The target was GhoS from Salmonella enterica, the antitoxin of a type V toxin-antitoxin system and an endoribonuclease that cleaves the messenger RNA of its partner toxin.

Target sequence: MVHKSIATYVVIFGYSRSLSEVLPMLKVVMSELNFSSVVADQYGIPRELNANTFAVTSTMAVNEIEDLIRIMCLDLPAFELELKIIPVDEYFYEVYR

The binder was a 63-residue minibinder whose two helices, joined by a loop, supplied most of the positions discussed here.

Starting design: QRFFFPEDHDLRDYRILRKLLSALREAFSYRESSGDLSEEEKRRFEEQMRKLERMIEKYEEDQ

Folding the sequences together gives this model.
């Protein structure tokens, strides 16, 4: 039996010319993966994320989350994903510093 | 009680991975039969299916 930690991560897609073209479909894809456009901050307050930013609570490692996203986006039109995945606490540390 | 914590998310993640693998296999088969895949696209599909299979195996091994 293996203990897996549950954690919440924030995924930030880099702005490129391709992103604006595929953003509506990206939102559908991310929703199908149970990613959310809203996440609780360190005070428990729900915060709406930017259009290029999503959150997920999962037991997967960061590299597995990245692989999953890239697999789901394989069929999106000529789209090179630029993304950053960080723990939710790190994301809000930058916001509140 | 450890039955109620990460295992619920493990099952949810496992179901998502299985659903995605099924959809990817179906998309690949359709495009291959339609002649709508270059050799480069075929290699990319195959690589991604293998990654997904490995991720799924991790969950099945943990059962």
């Amino acid at each position: 039996m293996v203990h897996k930690s549950i954690a919440t991560y924030v995924v930030i897609f880099g702005y490129s010319r391709s992103l604006s073209e595929v953003l509506p479909m990206l939102k559908v894809v991310m929703s199908e993966l149970n990613f959310s456009s809203v996440v609780a901050d360190q005070y428990g307050i729900p915060r709406e994320l930017n259009a290029n930013t999503f959150a997920v609570t999962s037991t997967m490692a960061v590299n597995e989350i990245e692989d999953l996203i890239r697999i789901m986006c394989l069929d999106l039109p000529a789209f090179e994903l630029e993304l950053k995945i960080i723990p939710v606490d790190e994301y809000f540390y930058e916001v509140y510093r | 009680q450890r039955f109620f914590f990460p295992e619920d998310h493990d099952l949810r993640d496992y179901r998502i991975l299985r659903k995605l693998l099924s959809a990817l296999r179906e998309a690949f088969s359709y495009r291959e039969s339609s002649g709508d895949l270059s050799e480069e696209e075929k290699r990319r599909f195959e690589e991604q299916m293998r990654k997904l299979e490995r991720m799924i195996e991790k969950y099945e091994e943990d059962q």

No experiment informed this work; the structures, like the effects on binding, are computational predictions. The starting design had no reliable modelled placement on the target, so its contacts could not be read. Each candidate below was built on the parent sequence, meaning the best design up to that point, and compared with it.

The first candidate carried two swaps in helix 2, Q48→V and K51→H. Predicted affinity decreased, and the starting design remained the parent sequence. The swaps replaced a polar side chain with a smaller greasy one and a lysine with a histidine, which is less reliably charged. Neither version was placed with confidence, so the contacts do not explain the drop.

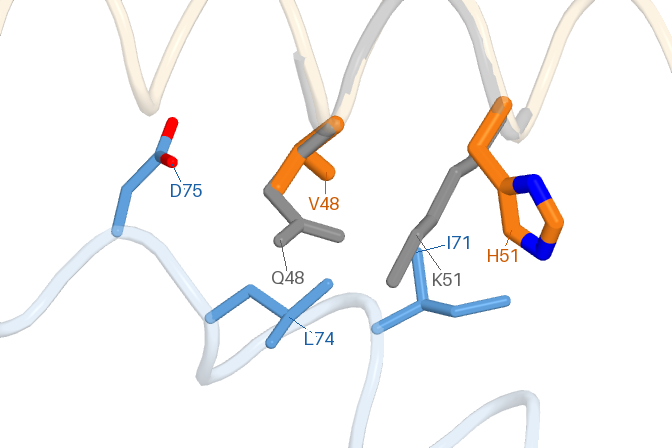
Binder swaps Q48→V and K51→H in close-up, old side chains gray, new ones orange, and target residues I71, L74 and D75 blue. Each close-up shows one of several predicted models, with close polar atoms joined by dashes; the text counts only contacts that most of the models share.

The second candidate changed one residue near the end of helix 2, K58→A. Computed binding went down, and the swap was dropped. Alanine removed both the length and the positive charge of the lysine. With no dependable placement before or after, what K58 had been doing at the interface could not be said.

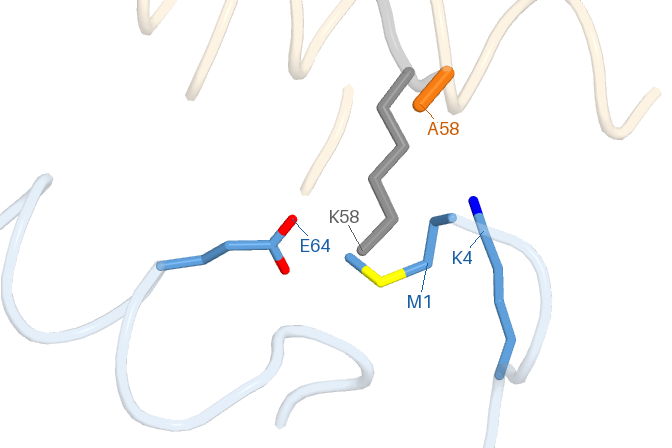
Binder swap K58→A in close-up, with target residues M1, K4 and E64.

The third candidate returned to position 51 in helix 2 with K51→E, a reversal of charge. It too was predicted to bind less well than the parent sequence, which stayed unchanged. Once more the modelled placement was unreliable on both sides of the comparison, and the contacts offered no reason.

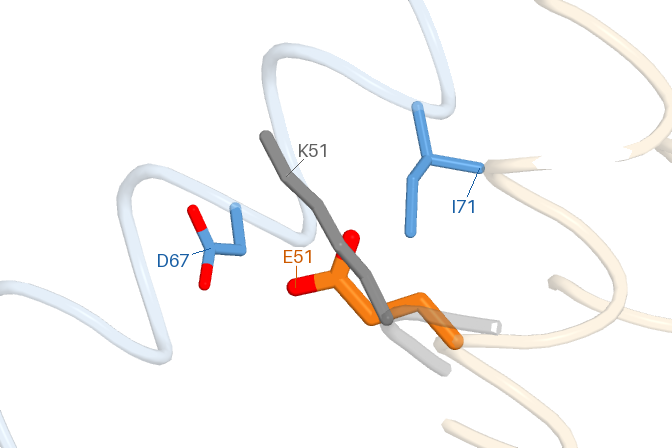
Binder swap K51→E in close-up, with target residues D67 and I71.

The fourth candidate made a single swap in helix 1, L20→S, trading a large greasy side chain for a small polar one. Predicted affinity increased by a large margin, and S20 was carried into the parent sequence. The binder now had a readable placement, with S20 resting against the target's M72. A smaller residue may simply have suited the space beside that methionine, though the missing earlier placement leaves this an inference.

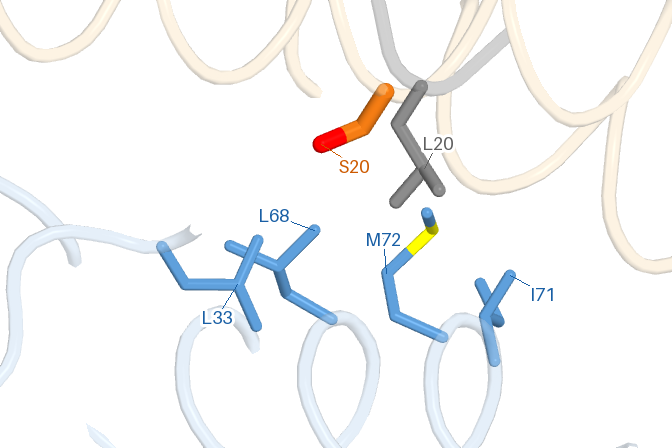
Binder swap L20→S in close-up, with target residues L33, L68, I71 and M72.

In the fifth candidate, I16→T altered another helix 1 position. Computed binding was essentially unchanged, and the swap was not kept. I16 had lain against the target's L33 and N34. T16 still touched L33 and formed a hydrogen bond to N34. The likely reading is that polar contact with the asparagine made up for the lost greasy surface.

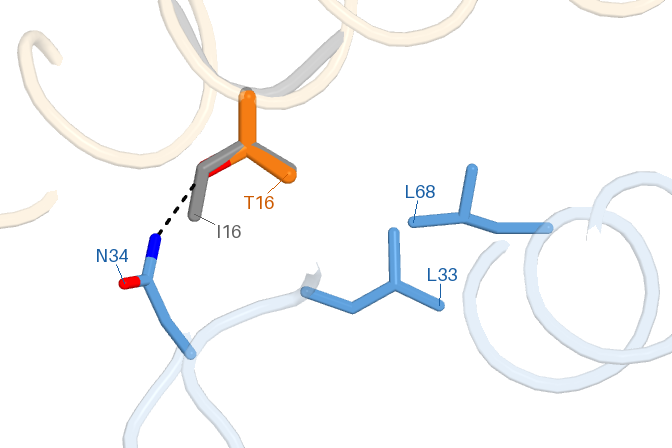
Binder swap I16→T in close-up, with target residues L33, N34 and L68.

The sixth candidate changed four helix 2 positions together: Q48→L, K51→N, L52→Y and K58→L. Predicted affinity decreased sharply, and none of the swaps was retained. In the parent sequence, Q48, K51 and L52 all contacted the target's I71, while K51 and K58 formed salt bridges with D67 and E64. The candidate lost its dependable placement altogether. Removing two positive charges that faced acids probably hurt, but the four swaps cannot be separated.

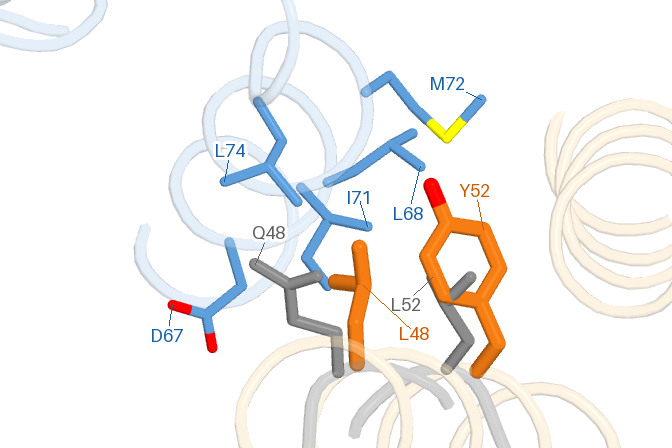
Binder swaps Q48→L and L52→Y in close-up, the variant laid onto the earlier design's pose, with target residues D67, L68, I71, M72 and L74.

The seventh candidate introduced a charge in helix 1 through A27→K. Computed binding barely moved, so the parent sequence stood. A27 had no steady contact with the target, whereas K27 reached D75 and formed a salt bridge with it. The pairing of opposite charges was sensible, yet it brought no predicted gain; one possibility is that the bridge was too exposed to water to add much.

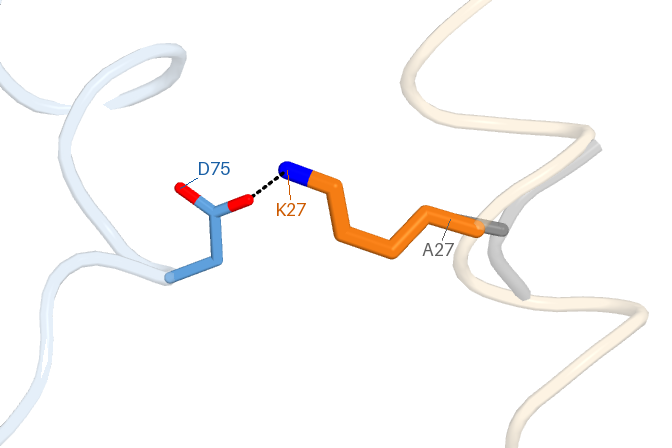
Binder swap A27→K in close-up, with target residue D75.

The eighth candidate paired Q48→A with M55→L, both in helix 2. Predicted affinity held about level, and neither swap was adopted. A48 kept the contact with I71. L55 still touched E64 but no longer D67, against which M55 had also rested. Elsewhere, the binder's R31 gained a salt bridge with D75 and F45 met L74, while D13 lost M60 and K51 lost its salt bridge with D67. These gains and losses may have roughly cancelled.

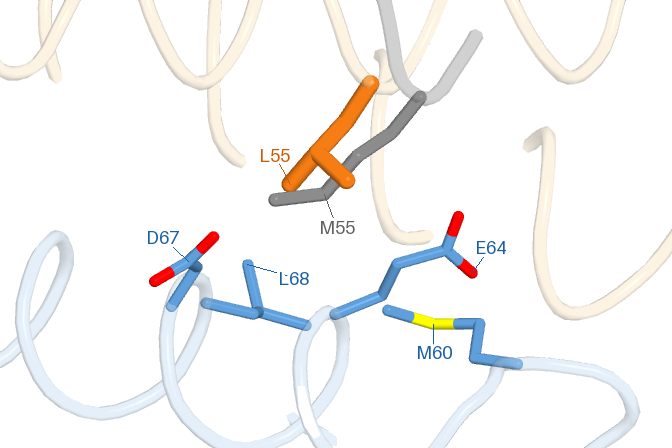
Binder swap M55→L in close-up, with target residues M60, E64, D67 and L68.

The ninth candidate combined two helix 1 swaps, D10→I and I16→T. Computed binding went up, and both swaps entered the parent sequence. D10 had made a hydrogen bond to T59; I10 gave that up for slight contact with V2 and T59. T16 again touched L33 and bonded to N34. New contacts appeared from P6 to I6, R12 to N34 and D62 to M1. Since I16→T alone had changed little on this same parent, the gain points to D10→I or to the pairing, perhaps because a greasy residue suited this surface better than a charged one.

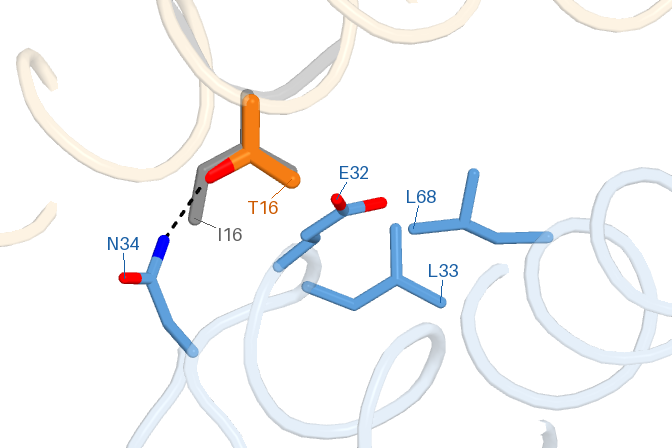
Binder swap I16→T in close-up, with target residues E32, L33, N34 and L68.

The tenth candidate placed polar side chains at two leucine positions in helix 1, L17→R and L24→Q. Predicted affinity fell steeply, and the parent sequence was left as it was. L17 had lain against the target's M60 and L68, and L24 had made light contact with I71. No reliable placement survived the swaps. A charged arginine is a poor match for a methionine and a leucine, which makes L17→R a plausible culprit, though the pair was never split.

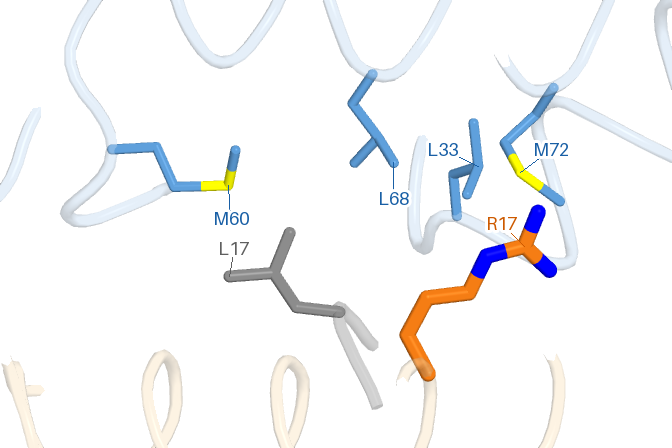
Binder swap L17→R in close-up, the variant laid onto the earlier design's pose, with target residues L33, M60, L68 and M72.

The eleventh candidate made two small changes in helix 1, I10→T and S20→A. Computed binding decreased, and both were set aside. T10 kept only its light touch on T59, losing V2, while A20 still rested against M72. The side chain of R12 gained a hydrogen bond to the backbone of T57, which evidently did not compensate in the prediction. The loss of greasy surface at position 10 may have mattered, but a contribution from position 20 cannot be excluded.

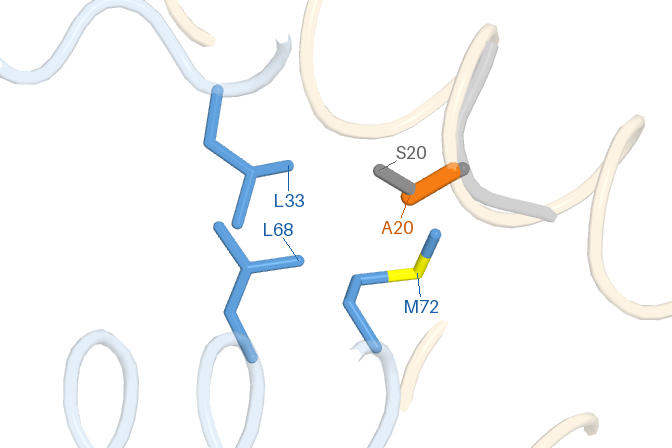
Binder swap S20→A in close-up, with target residues L33, L68 and M72.

The twelfth candidate carried four swaps: H9→Y, R12→S and L24→V in helix 1, and K51→I in helix 2. Predicted affinity increased, and all four joined the parent sequence. Y9 kept the contacts H9 had made with I6 and T57, and S12 touched N34 only lightly where R12 had rested against it. V24 lightly touched M72 as well as I71. I51 gave up the salt bridge with D67 but still lay against D67 and I71. Q63 gained contact with M1, and D13 lost M60. Greasy contact at position 51 may have paid for the lost charge pair; which swap drove the gain is unknown.

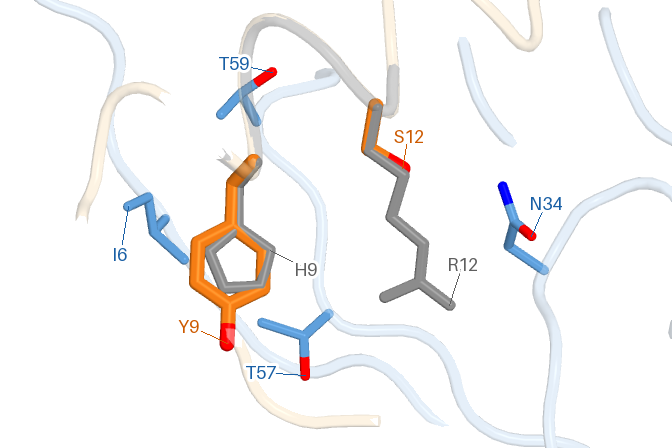
Binder swaps H9→Y and R12→S in close-up, with target residues I6, N34, T57 and T59.

The thirteenth candidate tried A27→K again, now on the updated parent sequence. Computed binding stayed about the same, and alanine was kept. As before, K27 formed a salt bridge with the target's D75 where A27 had made no steady contact. This time Q63 lost its contact with M1. That loss may have offset the new bridge, although the swap had also been neutral when no such loss occurred.

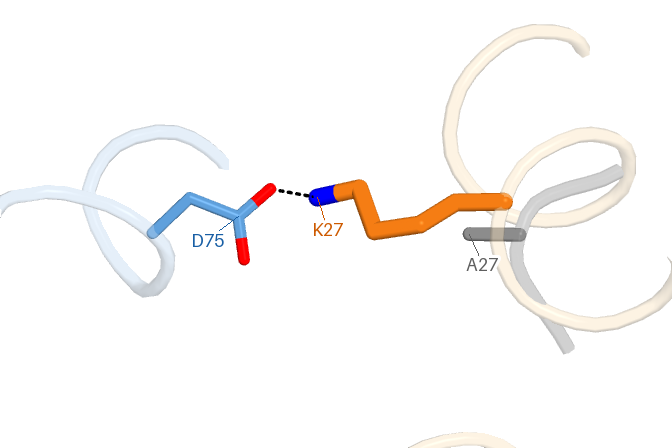
Binder swap A27→K in close-up on the updated parent sequence, with target residue D75.

The fourteenth candidate altered the loop at the start of the binder, R2→P. There was no real shift in predicted affinity, and R2 remained. Neither residue had a steady contact with the target, which fits the flat result. Q63's contact with M1 was again absent, apparently at little cost.

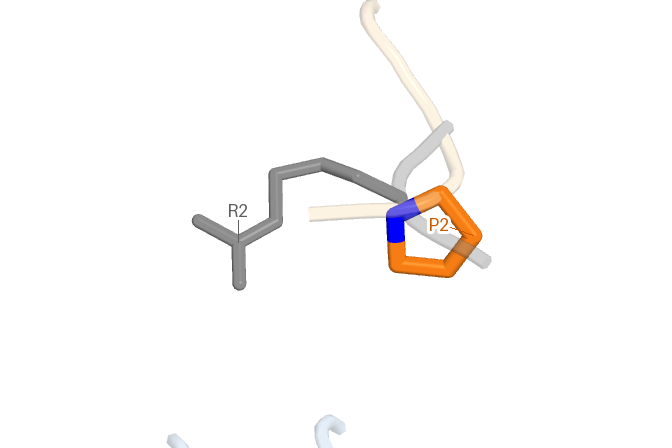
Binder swap R2→P in close-up, with no target residue close enough to be drawn.

The fifteenth candidate changed two helix 2 positions, I51→F and K58→E. Computed binding dropped dramatically, and neither swap was kept. I51 had rested against D67 and I71, and K58 had held a salt bridge with E64. The candidate had no trustworthy placement. Glutamate at position 58 would set negative charge against negative charge, a likely source of trouble, but the larger ring at position 51 could also have contributed.

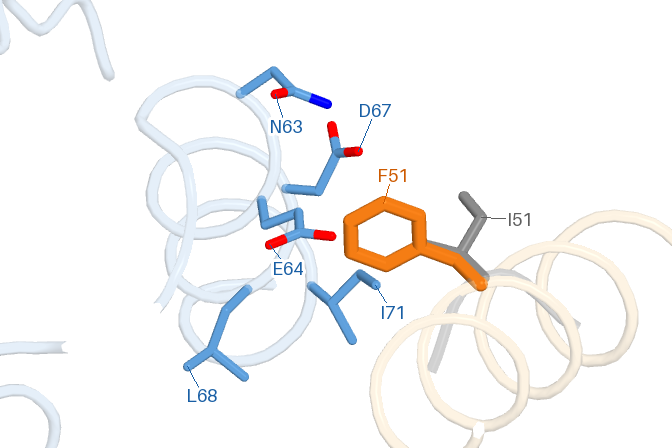
Binder swap I51→F in close-up, the variant laid onto the earlier design's pose, with target residues N63, E64, D67, L68 and I71.

The sixteenth candidate joined S12→V and L17→K in helix 1 to R44→N and Y59→F in helix 2. It was predicted to bind far more weakly, and the parent sequence was unchanged. S12 had lightly touched N34, L17 had lain against M60 and L68, and R44 against L74. Y59 had contacted K4 and formed a hydrogen bond to T59, which phenylalanine, lacking the hydroxyl, could not replace through its side chain. The placement was lost, and no single swap can be blamed, though a lysine facing M60 and L68 is an obvious mismatch.

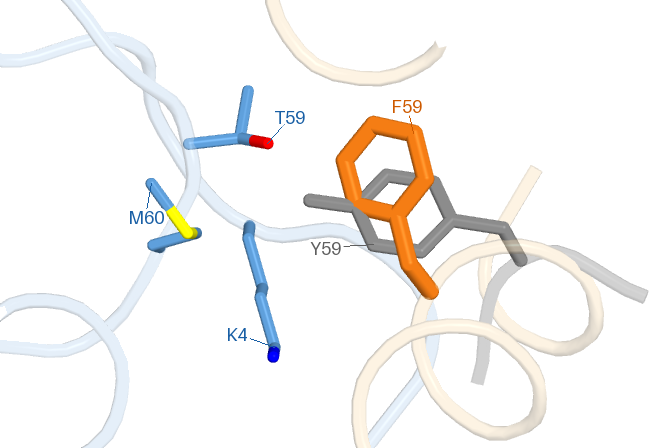
Binder swap Y59→F in close-up, with target residues K4, T59 and M60.

The seventeenth candidate combined S12→G in helix 1 with I51→F, L52→Y and K58→S in helix 2. Predicted affinity again decreased by a wide margin, and all four swaps were discarded. The parent's light touch on N34 from S12, its contacts with I71 from I51 and L52, and its K58 salt bridge with E64 could no longer be modelled reliably. Two bulkier aromatic residues and a lost positive charge are all reasonable suspects, with nothing to rank them.

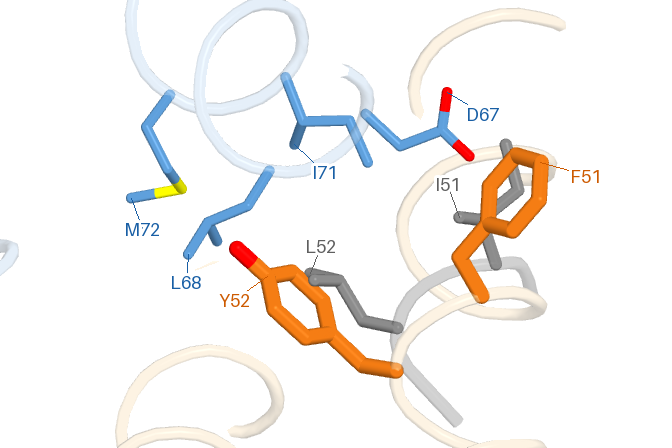
Binder swaps I51→F and L52→Y in close-up, the variant laid onto the earlier design's pose, with target residues D67, L68, I71 and M72.

The eighteenth candidate made one swap in helix 1, T16→Y. Computed binding collapsed, and T16 was retained. Threonine had touched L33 and bonded to N34; with tyrosine, no confident placement remained. Because this swap stood alone, the loss belongs to it. Tyrosine also carries a hydroxyl, so its much greater size is the likelier problem.

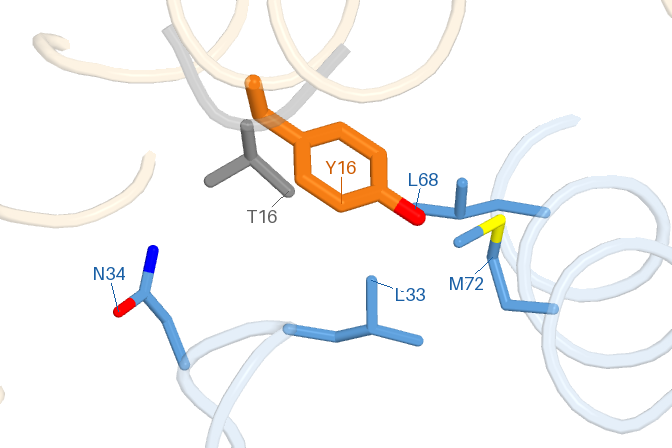
Binder swap T16→Y in close-up, the variant laid onto the earlier design's pose, with target residues L33, N34, L68 and M72.

The nineteenth candidate paired A23→K in helix 1 with Q48→A in helix 2. Predicted affinity was nearly identical to the parent's, and neither swap was carried forward. K23 formed a salt bridge with E32 and rested against M72, which A23 had only grazed. A48 kept I71. V24 now lay against M72, R31 bridged to D75 and F45 met L74, while Q63 lost M1. Why so many added contacts brought no predicted gain is not clear from the contacts themselves.

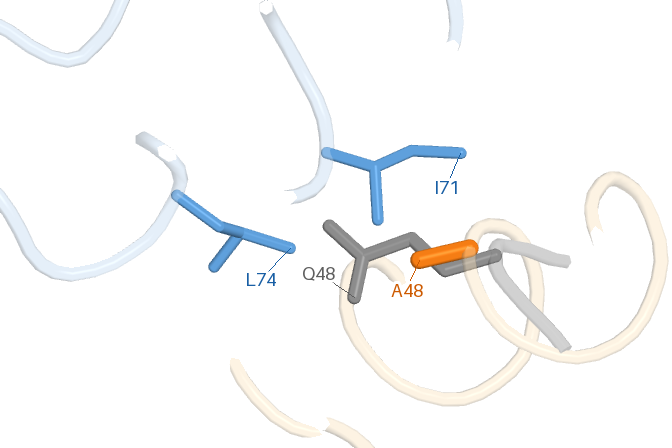
Binder swap Q48→A in close-up, with target residues I71 and L74.

The best design overall was therefore the parent sequence established by the twelfth candidate. It differed from the start by H9→Y, D10→I, R12→S, I16→T, L20→S, L24→V and K51→I, and its predicted affinity was far higher.

Final design: QRFFFPEDYILSDYRTLRKSLSAVREAFSYRESSGDLSEEEKRRFEEQMRILERMIEKYEEDQ

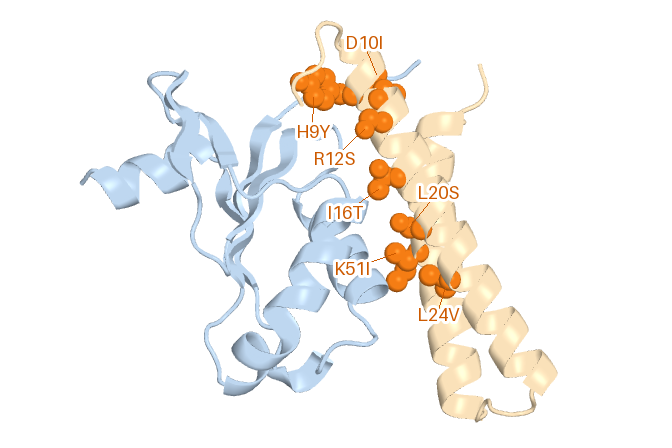
The whole final complex, target pale blue and binder pale orange, with side chains that differ from the starting design as orange spheres.

The predictions favor a binder that sets two helices against the target's greasy residues and answers its polar and acidic ones selectively. In helix 1, position 17 should stay greasy to meet M60 and L68; both candidates with a positive charge there fared far worse, though always alongside other swaps. Position 16 wants a small side chain able to touch L33 and bond to N34, and tyrosine should be avoided. Position 20 favors serine beside M72 over leucine, while the case against alanine is clouded by a second swap. Isoleucine looks useful at position 10, and tyrosine at position 9 keeps contact with I6 and T57, but neither effect was isolated.

In helix 2, L52 and a greasy, unbranched-ring-free residue such as isoleucine at position 51 suit I71; phenylalanine at 51 and tyrosine at 52 appeared only in candidates that failed badly in the predictions, never alone. Position 48 tolerates alanine. K58 is best kept as a positive partner for E64, since every replacement tried coincided with a predicted loss, including alanine alone on the starting design. Y59, with its contact to K4 and hydrogen bond to T59, is also worth keeping, with less certainty. Finally, new salt bridges to D75 or E32 should not be counted on: they formed in the models without raising predicted affinity.